# Shaping a nanobody against a MoaD/ThiS family protein

The target is a MoaD/ThiS family protein, or possibly one domain of it, from an unclassified Brevundimonas. The binding site spans a helix, neighbouring strands and a loop near the end of the chain.

Target sequence: MGPYTLTVFYKGQPGVAETAHATRAPEVLAKIAELLEKHKGCERIRVSSLNAHLFTVDCHGNTVEE

Starting nanobody sequence: ELQLVESGGGLVQAGGSLTVSCAASGFTFWAWAMGWSRQAPGKERELVAGIDPFGITTYADTVKGRFTISRDNAKNTLYLQMNSLKPEDTAMYYCARIKNVLDRSGSFVDYWGQGTQVTVSG

This is the structural model for those sequences.
């Protein structure tokens, strides 16, 4: 299990819709693309490493400031 | 206030080297894909190098092997090392903030700096 965690959220829904993991940085970007395809309509995908937040994207892969 | 401030441009002889820098402020630099665009007189602006939040890089074919993009997230600074410069590299060079972390083409730049001029003679 890698150090990267990707967490999917939908607008107006409490809690996490899906949690995914990646071992290496290039796998994170590939996983984001996969999750965006699977979750067409999610609000956010949050990316963390070792429980520290790194960045968040919207449902199109655009960076959002939090 | 969001700012991208380029520096390091100048006049250089063909075959020479130059590094341009971009100081970023007003946003969470490490979270954004960034790039360098250039615009020569009478030409369209083109993205010549991009770098994602993890440091994975992309380059236009015209500069590949000669230019190196890098970032220092601790200093909120973006760099472009330009080697083996040619007269056709003459352009205004712009620091670019790229909106989409998966964007490899620079289609979605959401903010540019004021630019720094690079002029290659000879």
């Amino acid at each position: 299990m890698g150090p990267y965690t990707l967490t999917v959220f939908y607008k107006g829904q409490p809690g996490v819709a899906e949690t995914a993991h990646a071992t290496r940085a290039p796998e994170v970007l590939a996983k984001i693309a996969e999750l965006l395809e699977k979750h067409k309509g999610c609000e956010r995908i949050r990316v963390s490493s070792l429980n520290a937040h790194l960045f968040t994207v919207d449902c199109h892969g655009n960076t959002v400031e939090e | 206030e969001l700012q991208l401030v380029e520096s390091g441009g100048g006049l250089v002889q063909a075959g020479g080297s130059l590094t341009v820098s971009c100081a970023a402020s007003g946003f969470t630099f490490w979270a954004w894909a960034m790039g360098w665009s250039r615009q020569a007189p009478g030409k369209e602006r083109e993205l010549v190098a991009g770098i994602d939040p993890f440091g994975i890089t992309t380059y236009a074919d015209t500069v590949k092997g000669r230019f190196t993009i890098s970032r220092d997230n601790a200093k909120n600074t973006l760099y472009l090392q330009m080697n083996s410069l040619k007269p056709e590299d003459t352009a205004m060079y712009y620091c670019a903030r790229i909106k989409n972390v998966l964007d490899r083409s620079g289609s979605f730049v959401d903010y540019w700096g004021q630019g720094t001029q690079v002029t290659v003679s000879g």

Residues are numbered sequentially along each chain, without an antibody numbering scheme. On the target, helix residues A25, V28, L29, I32, A33 and L36 join strand residues Y4, L54, F55 and V57 in a largely hydrophobic surface. The loop adds a more polar stretch: H60, G61, N62, T63 and E65.

All structures and outcomes here are computed rather than measured, and real binding may differ. Each mutant is made from, and compared with, the best design so far, initially the starting nanobody.

## CDR2 at the target's helix, CDR3 at its loop

After I56->P, is the binder predicted to attach better than before?

Result: No, it is predicted to attach far less well. In CDR2, I56 rests against target P26, whereas the mutant has no reliable placement on the target. Proline restricts the backbone and removes its amide hydrogen, which may distort this part of CDR2.

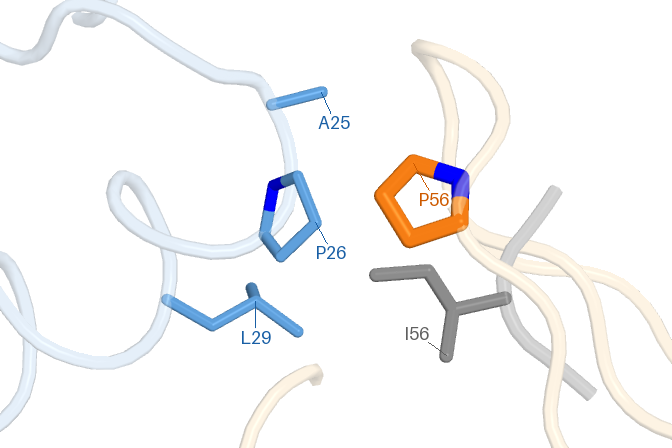
I56->P is shown beside target A25, P26 and L29, with the old side chain gray, the new one orange and target residues blue. Here and below, any dashes link polar atoms that lie close in one sampled model; the text follows the consensus of the predictions, so the two can differ.

Does F27->Y/D52->Y make the binder less effective in the prediction?

Result: No, it is predicted to be about equally effective, and the pair is not kept. Before and after, binder position 27 only grazes target E65, and position 52 grazes target L29. That leucine gains contact with binder I56 while losing it with binder L102.

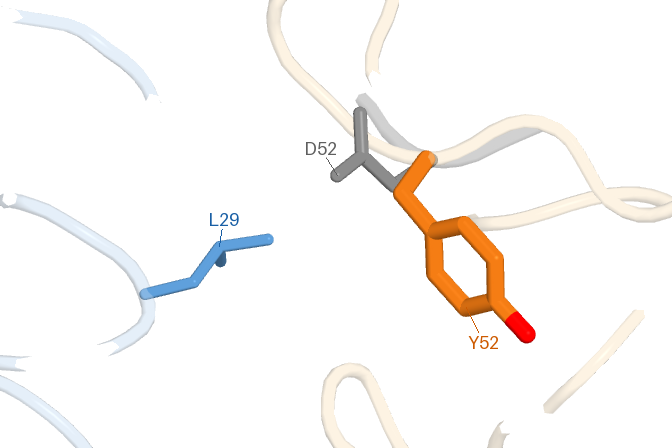
D52->Y is shown beside target L29.

How does predicted affinity respond to N100->T?

Result: Predicted affinity falls sharply. In CDR3, N100 lies against target G61 and hydrogen bonds to target N62 and the backbone of H60. The mutant finds no convincing pose. Threonine is also polar, but its shorter, branched side chain probably cannot reproduce the amide's bonds.

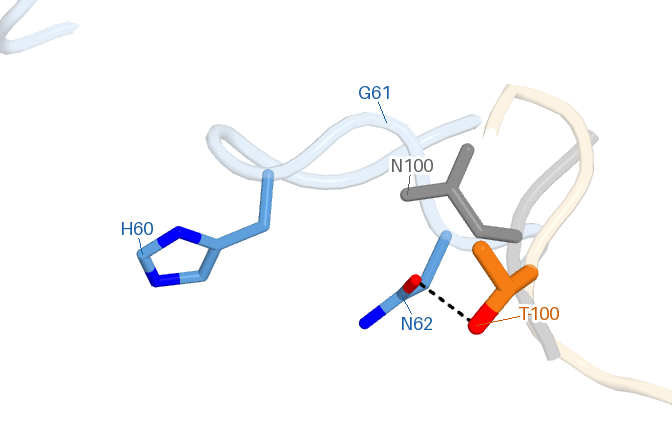
N100->T is shown with target H60, G61 and N62.

With K99->L/V101->S, is the binder expected to attach better?

Result: No, much weaker attachment is expected. Binder K99 and V101 pair their backbones with target T63 and G61, and pack against target N62 and V57, respectively. The mutant's placement is uncertain. Lost packing may unsettle the backbone pairing, though either mutation could be responsible.

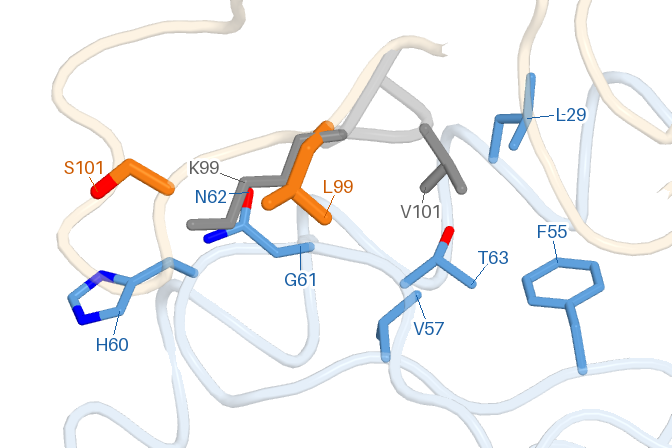
K99->L/V101->S is laid onto the earlier design's pose, near target V57, G61, N62 and T63.

Does F54->S render the modelled binder less effective?

Result: Yes, it is predicted to bind less effectively. In CDR2, F54 sits between the target's helix and strands, touching target Y4, A25, V28, L29, L54 and F55. Small, polar serine probably leaves this hydrophobic pocket unfilled, and no dependable pose emerges.

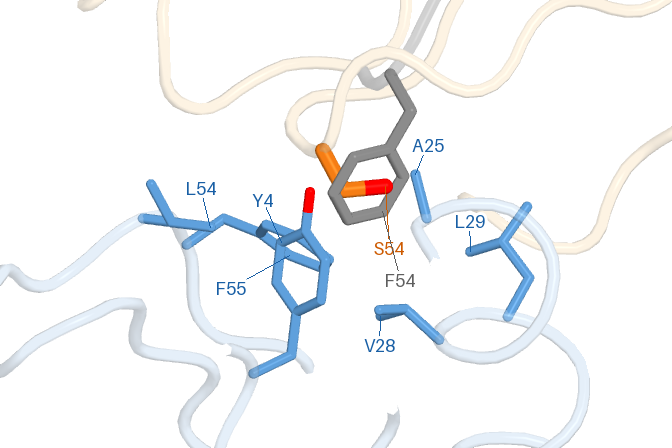
F54->S is shown among target Y4, A25, V28, L29, L54 and F55.

What happens to predicted affinity with I56->G?

Result: Predicted affinity holds steady, and the best design so far keeps I56. Glycine gives up the contact with target P26, while binder D52 settles against target L29. The isoleucine side chain thus seems dispensable, suggesting that proline's earlier penalty comes from its backbone constraints.

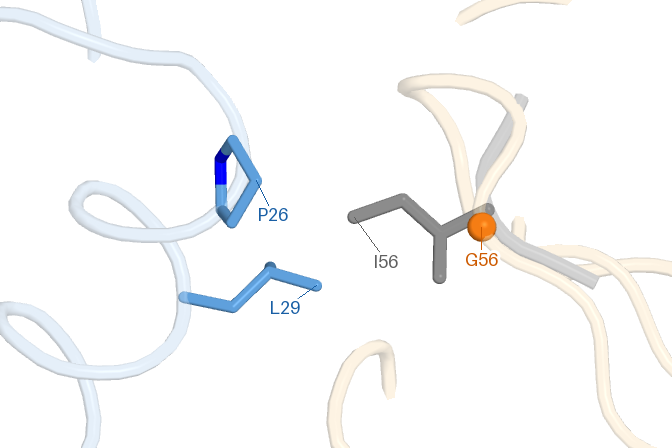
I56->G is shown near target P26 and L29.

Is the binder predicted to attach better after F54->L?

Result: Yes, better attachment is predicted, and this mutant becomes the best design so far. Leucine retains contact with target Y4, A25, V28, L29 and F55, giving up target L54. Elsewhere, binder I56 reaches target L29 and the backbone of binder K99 adds a hydrogen bond to target T63. A smaller hydrophobic side chain may let the binder seat more comfortably.

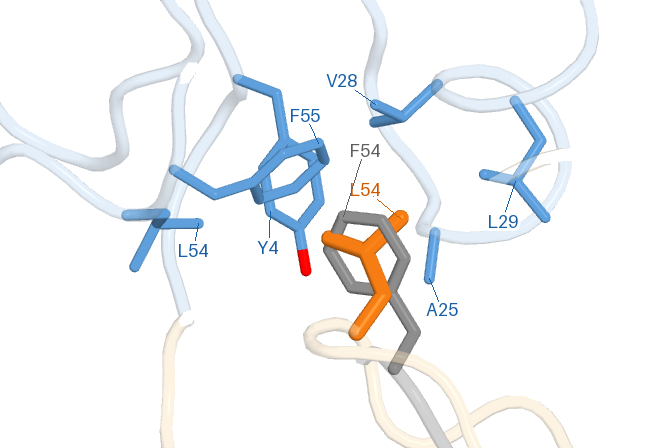
F54->L is shown among target Y4, A25, V28, L29, L54 and F55.

## The hydrophobic surface and the CDR1 edge

Does F27->W/L54->I/L102->V make predicted binding less effective?

Result: Yes, predicted binding is far less effective, with no trustworthy pose. Beforehand, binder L54 fills the pocket, L102 meets target L29 and A33, and F27 merely brushes target E65. Isoleucine and valine branch close to the backbone and may fit poorly where leucine fits, but the bulky tryptophan cannot be ruled out.

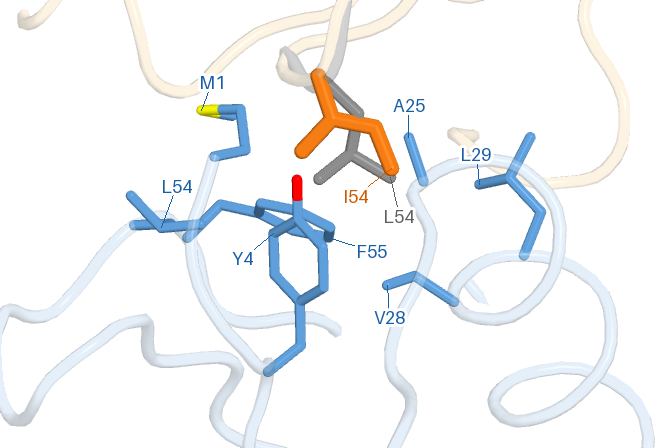
The binder's L54->I is shown with target residues including Y4, A25, V28, L29 and F55.

What does W32->Y do to predicted affinity?

Result: Predicted affinity stays about level, so W32 remains for now. Either aromatic residue in CDR1 packs against target T63 and E65 and hydrogen bonds to E65. Nearby gains and losses appear to balance: binder A31, for example, trades packing against target F55 for a backbone hydrogen bond to target T63.

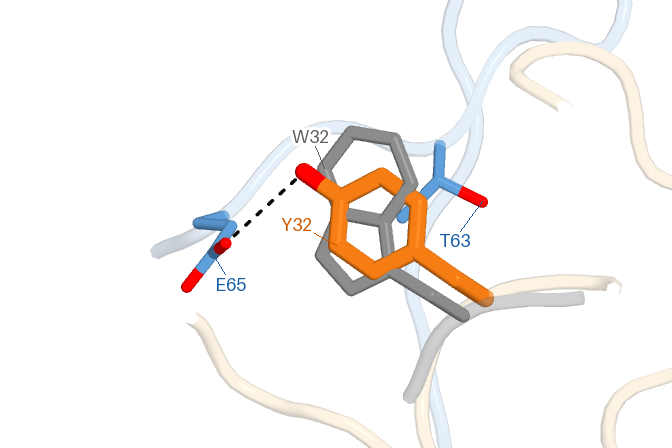
W32->Y is shown beside target T63 and E65.

After P53->L, is better attachment expected?

Result: No, attachment is expected to be far poorer. Binder P53 lies against target F55, and with leucine the binder cannot be placed with confidence. Both residues are nonpolar, so proline's compact ring may matter for shaping the CDR2 turn that presents binder L54.

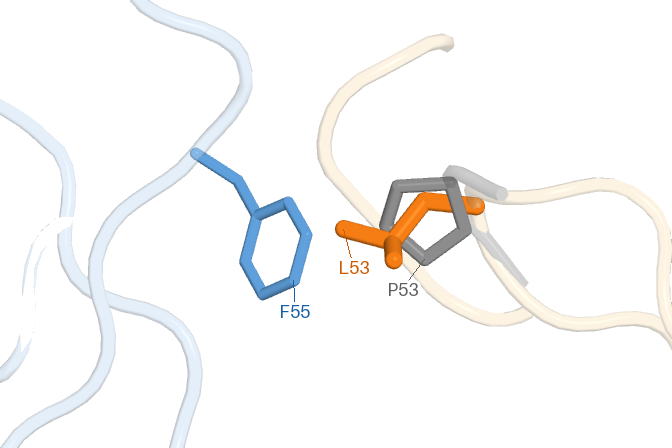
P53->L is shown next to target F55.

Is the binder predicted to be less effective with L54->I/K99->R?

Result: Yes, it is predicted to be much less effective. Binder I54 still touches target A25, V28 and L29 on the helix but loses Y4 and F55 on the strands. Binder R99 preserves lysine's contacts with target N62 and T63. This points toward isoleucine failing to span the pocket, although neither mutation is tested alone.

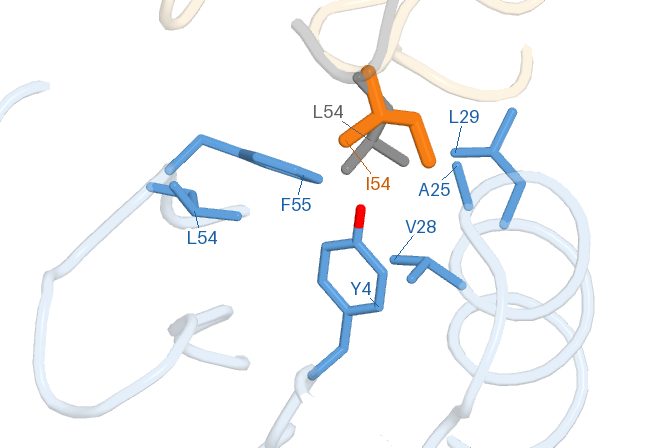
The binder's L54->I is shown among target Y4, A25, V28, L29, L54 and F55.

How does predicted affinity respond to T28->K/W32->E/L102->I?

Result: Predicted affinity falls steeply, and the pose shifts. Binder T28 and W32 both hydrogen bond to target E65; afterwards K28 has no lasting contact, and E32 bonds to target T63 instead. Binder I102 exchanges target A33 for I32, and binder L54 loses target Y4. Repulsion between the new glutamate and target E65 is plausible, but the mutations' effects cannot be separated here.

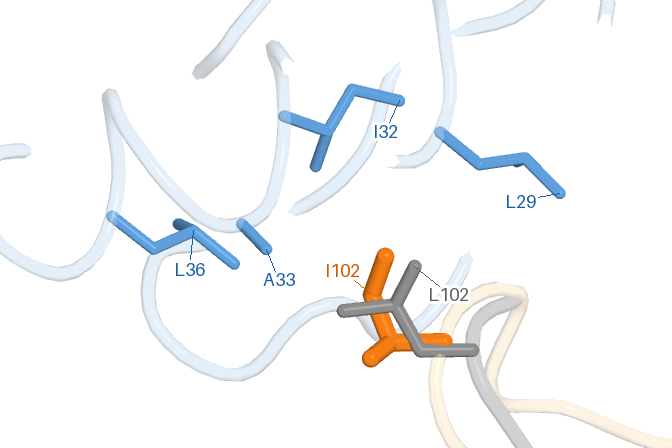
L102->I, one of this mutant's mutations, is shown with target L29, I32, A33 and L36.

With L102->I alone, is the binder predicted to attach better?

Result: No, it is predicted to attach less well. Binder L102 touches target L29 and A33, while isoleucine touches L29 and I32. Binder L54 also loses target L29. Since leucine and isoleucine are the same size, the position of the branch probably matters against this helix.

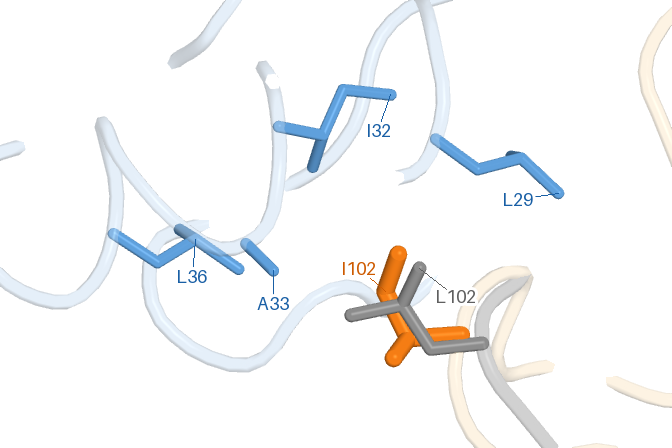
L102->I is shown along target L29, I32, A33 and L36.

## The interface rim and the target's loop

Does W30->S/G106->E leave the modelled binder less effective?

Result: No, it is predicted to be more effective, and both mutations carry forward. In CDR1, W30 leans on target L54, which serine only skims. Binder position 106 in CDR3 has no steady contact either way. Binder L102 gains target I32, while binder L54 loses target L29 and K99 loses its extra bond to target T63. These contacts do not readily explain the gain.

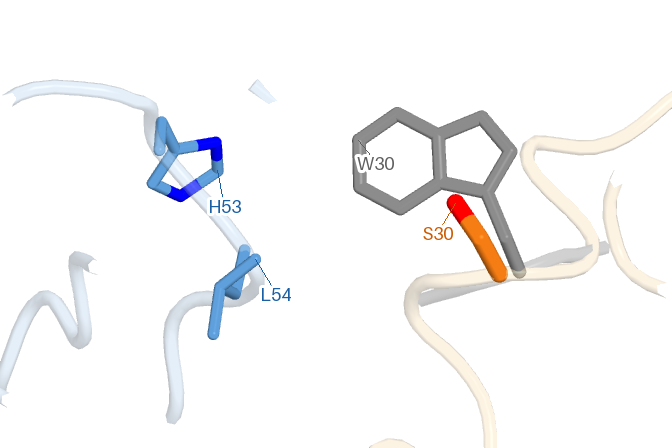
W30->S is shown near target H53 and L54.

What happens to predicted affinity with A31->S/N100->F/V101->T?

Result: Predicted affinity drops greatly, and no clear pose remains. Phenylalanine cannot make the side-chain hydrogen bonds of binder N100 to target H60 and N62. The other mutations put hydroxyls where binder A31 meets target F55 and V101 meets target F55 and V57. Any of these changes could contribute.

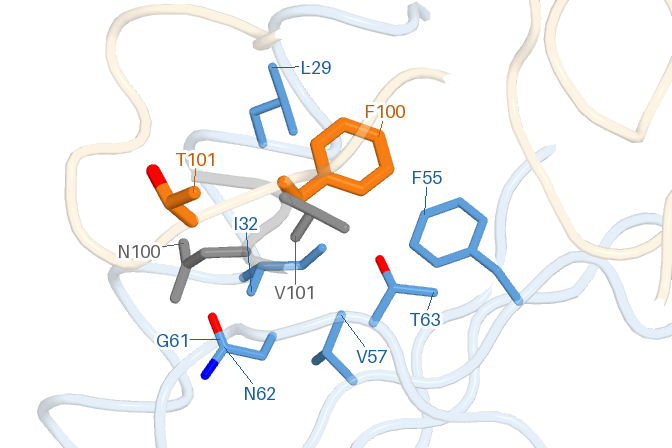
N100->F/V101->T is shown with target residues including F55, V57, G61 and N62.

Is the binder expected to attach better after D52->N?

Result: No, expected attachment is about as before, and D52 stays. Both side chains make only glancing contact with target L29, so the charge seems unimportant here. Binder L54 swaps target A25 for L29, and binder K99 regains its extra bond to target T63.

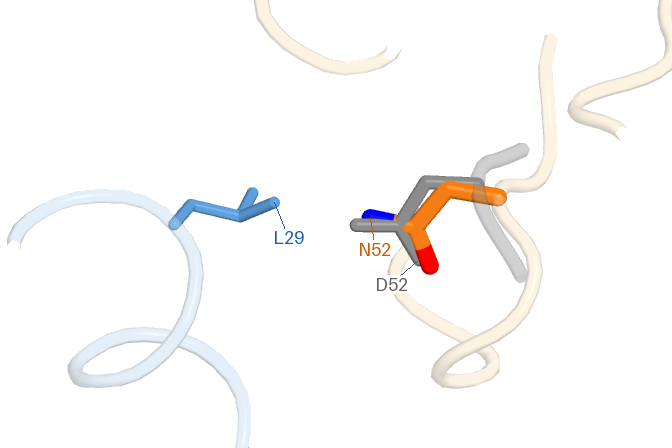
D52->N is shown beside target L29.

Does W32->Y/I56->G/F108->N make the binder less effective in the prediction?

Result: No, it is predicted to be more effective and becomes the best design so far. Binder Y32 preserves the contacts with target T63 and E65, G56 gives up target A25, P26 and L29, and N108 loses a faint touch on target N62. The backbone of binder A31 gains a bond to target T63, and binder V101 trades target F55 for L29. W32->Y and I56->G are each neutral in earlier designs, but F108->N is never tested alone, so the credit belongs to the combination.

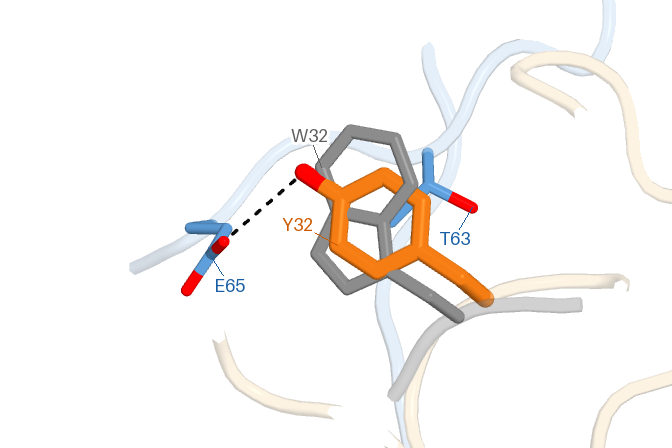
W32->Y, one of this mutant's mutations, is shown with target T63 and E65.

What does N100->D do to predicted affinity?

Result: Predicted affinity falls sharply, and the binder's placement becomes uncertain. Aspartate has nearly the shape of asparagine but carries a negative charge and lacks the amide's hydrogen bond donor. It probably cannot maintain the bond to the backbone of target H60.

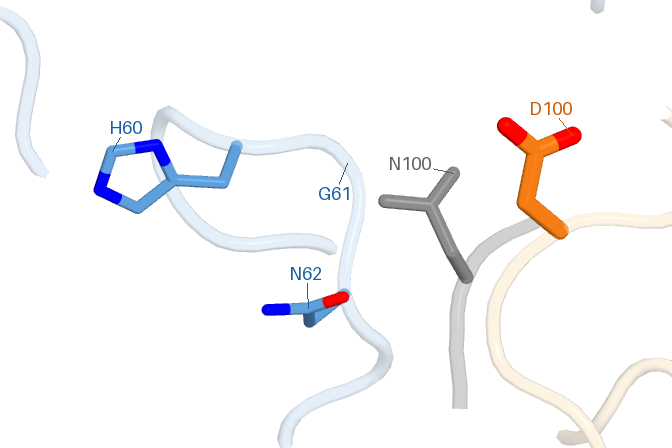
N100->D is laid onto the earlier design's pose beside target H60, G61 and N62.

After N100->L, is the binder predicted to attach better?

Result: No, weaker attachment is predicted, and N100 stays. Leucine still rests against target G61 but loses the hydrogen bonds to target H60 and N62. Filling the space appears insufficient without the amide.

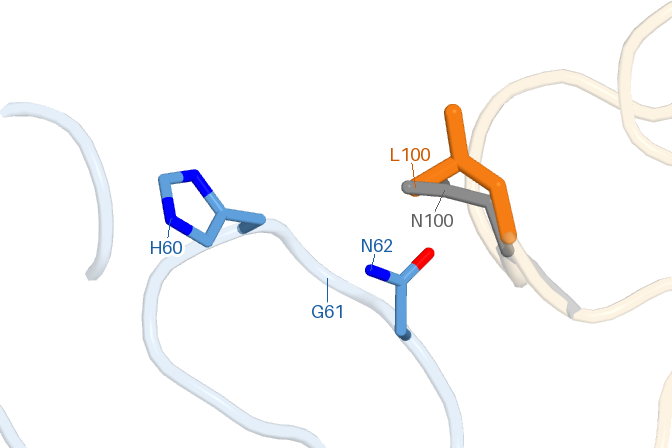
N100->L is shown with target H60, G61 and N62.

## The whole interface

The best design overall carries W30->S/W32->Y/F54->L/I56->G/G106->E/F108->N. It is predicted to bind far better than the starting nanobody, and its interface is modelled with confidence.

Final sequence: ELQLVESGGGLVQAGGSLTVSCAASGFTFSAYAMGWSRQAPGKERELVAGIDPLGGTTYADTVKGRFTISRDNAKNTLYLQMNSLKPEDTAMYYCARIKNVLDRSESNVDYWGQGTQVTVSG

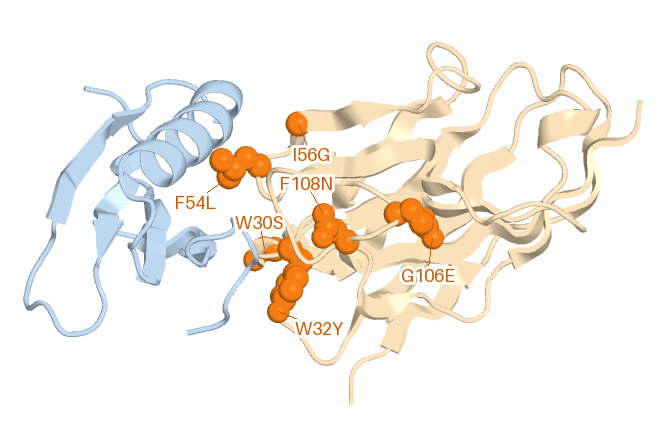
The final complex is shown with the target pale blue, the binder pale orange and the side chains that differ from the start as orange spheres.

On the target's hydrophobic surface, the predictions favor nonpolar side chains of a particular shape. Binder L54 bridges target A25 and V28 on the helix and Y4 and F55 on the strands, with leucine preferred to phenylalanine and phenylalanine to serine. Beside it, binder P53 rests on target F55, while binder L102 covers target L29, I32 and A33.

Along the target's loop, the predictions favor well-placed hydrogen bonds. Binder K99 and V101 pair their backbones with target T63 and G61, and the valine also packs against target L29 and V57. Between them, N100 bonds to target H60 and N62, and no replacement tried matches it. In CDR1, T28 and a tyrosine or tryptophan at position 32 hold target E65. Binder positions 30, 52, 56, 106 and 108 allow more freedom, and giving up contacts there need not weaken predicted binding.

The predictions argue against introducing proline at binder position 56, swapping P53 for leucine, putting a small polar residue at 54 or replacing the amide at 100. They also disfavor isoleucine at 102 and, on the weaker evidence of combined mutations, isoleucine at 54, polar residues at 101 and a negative charge at 32.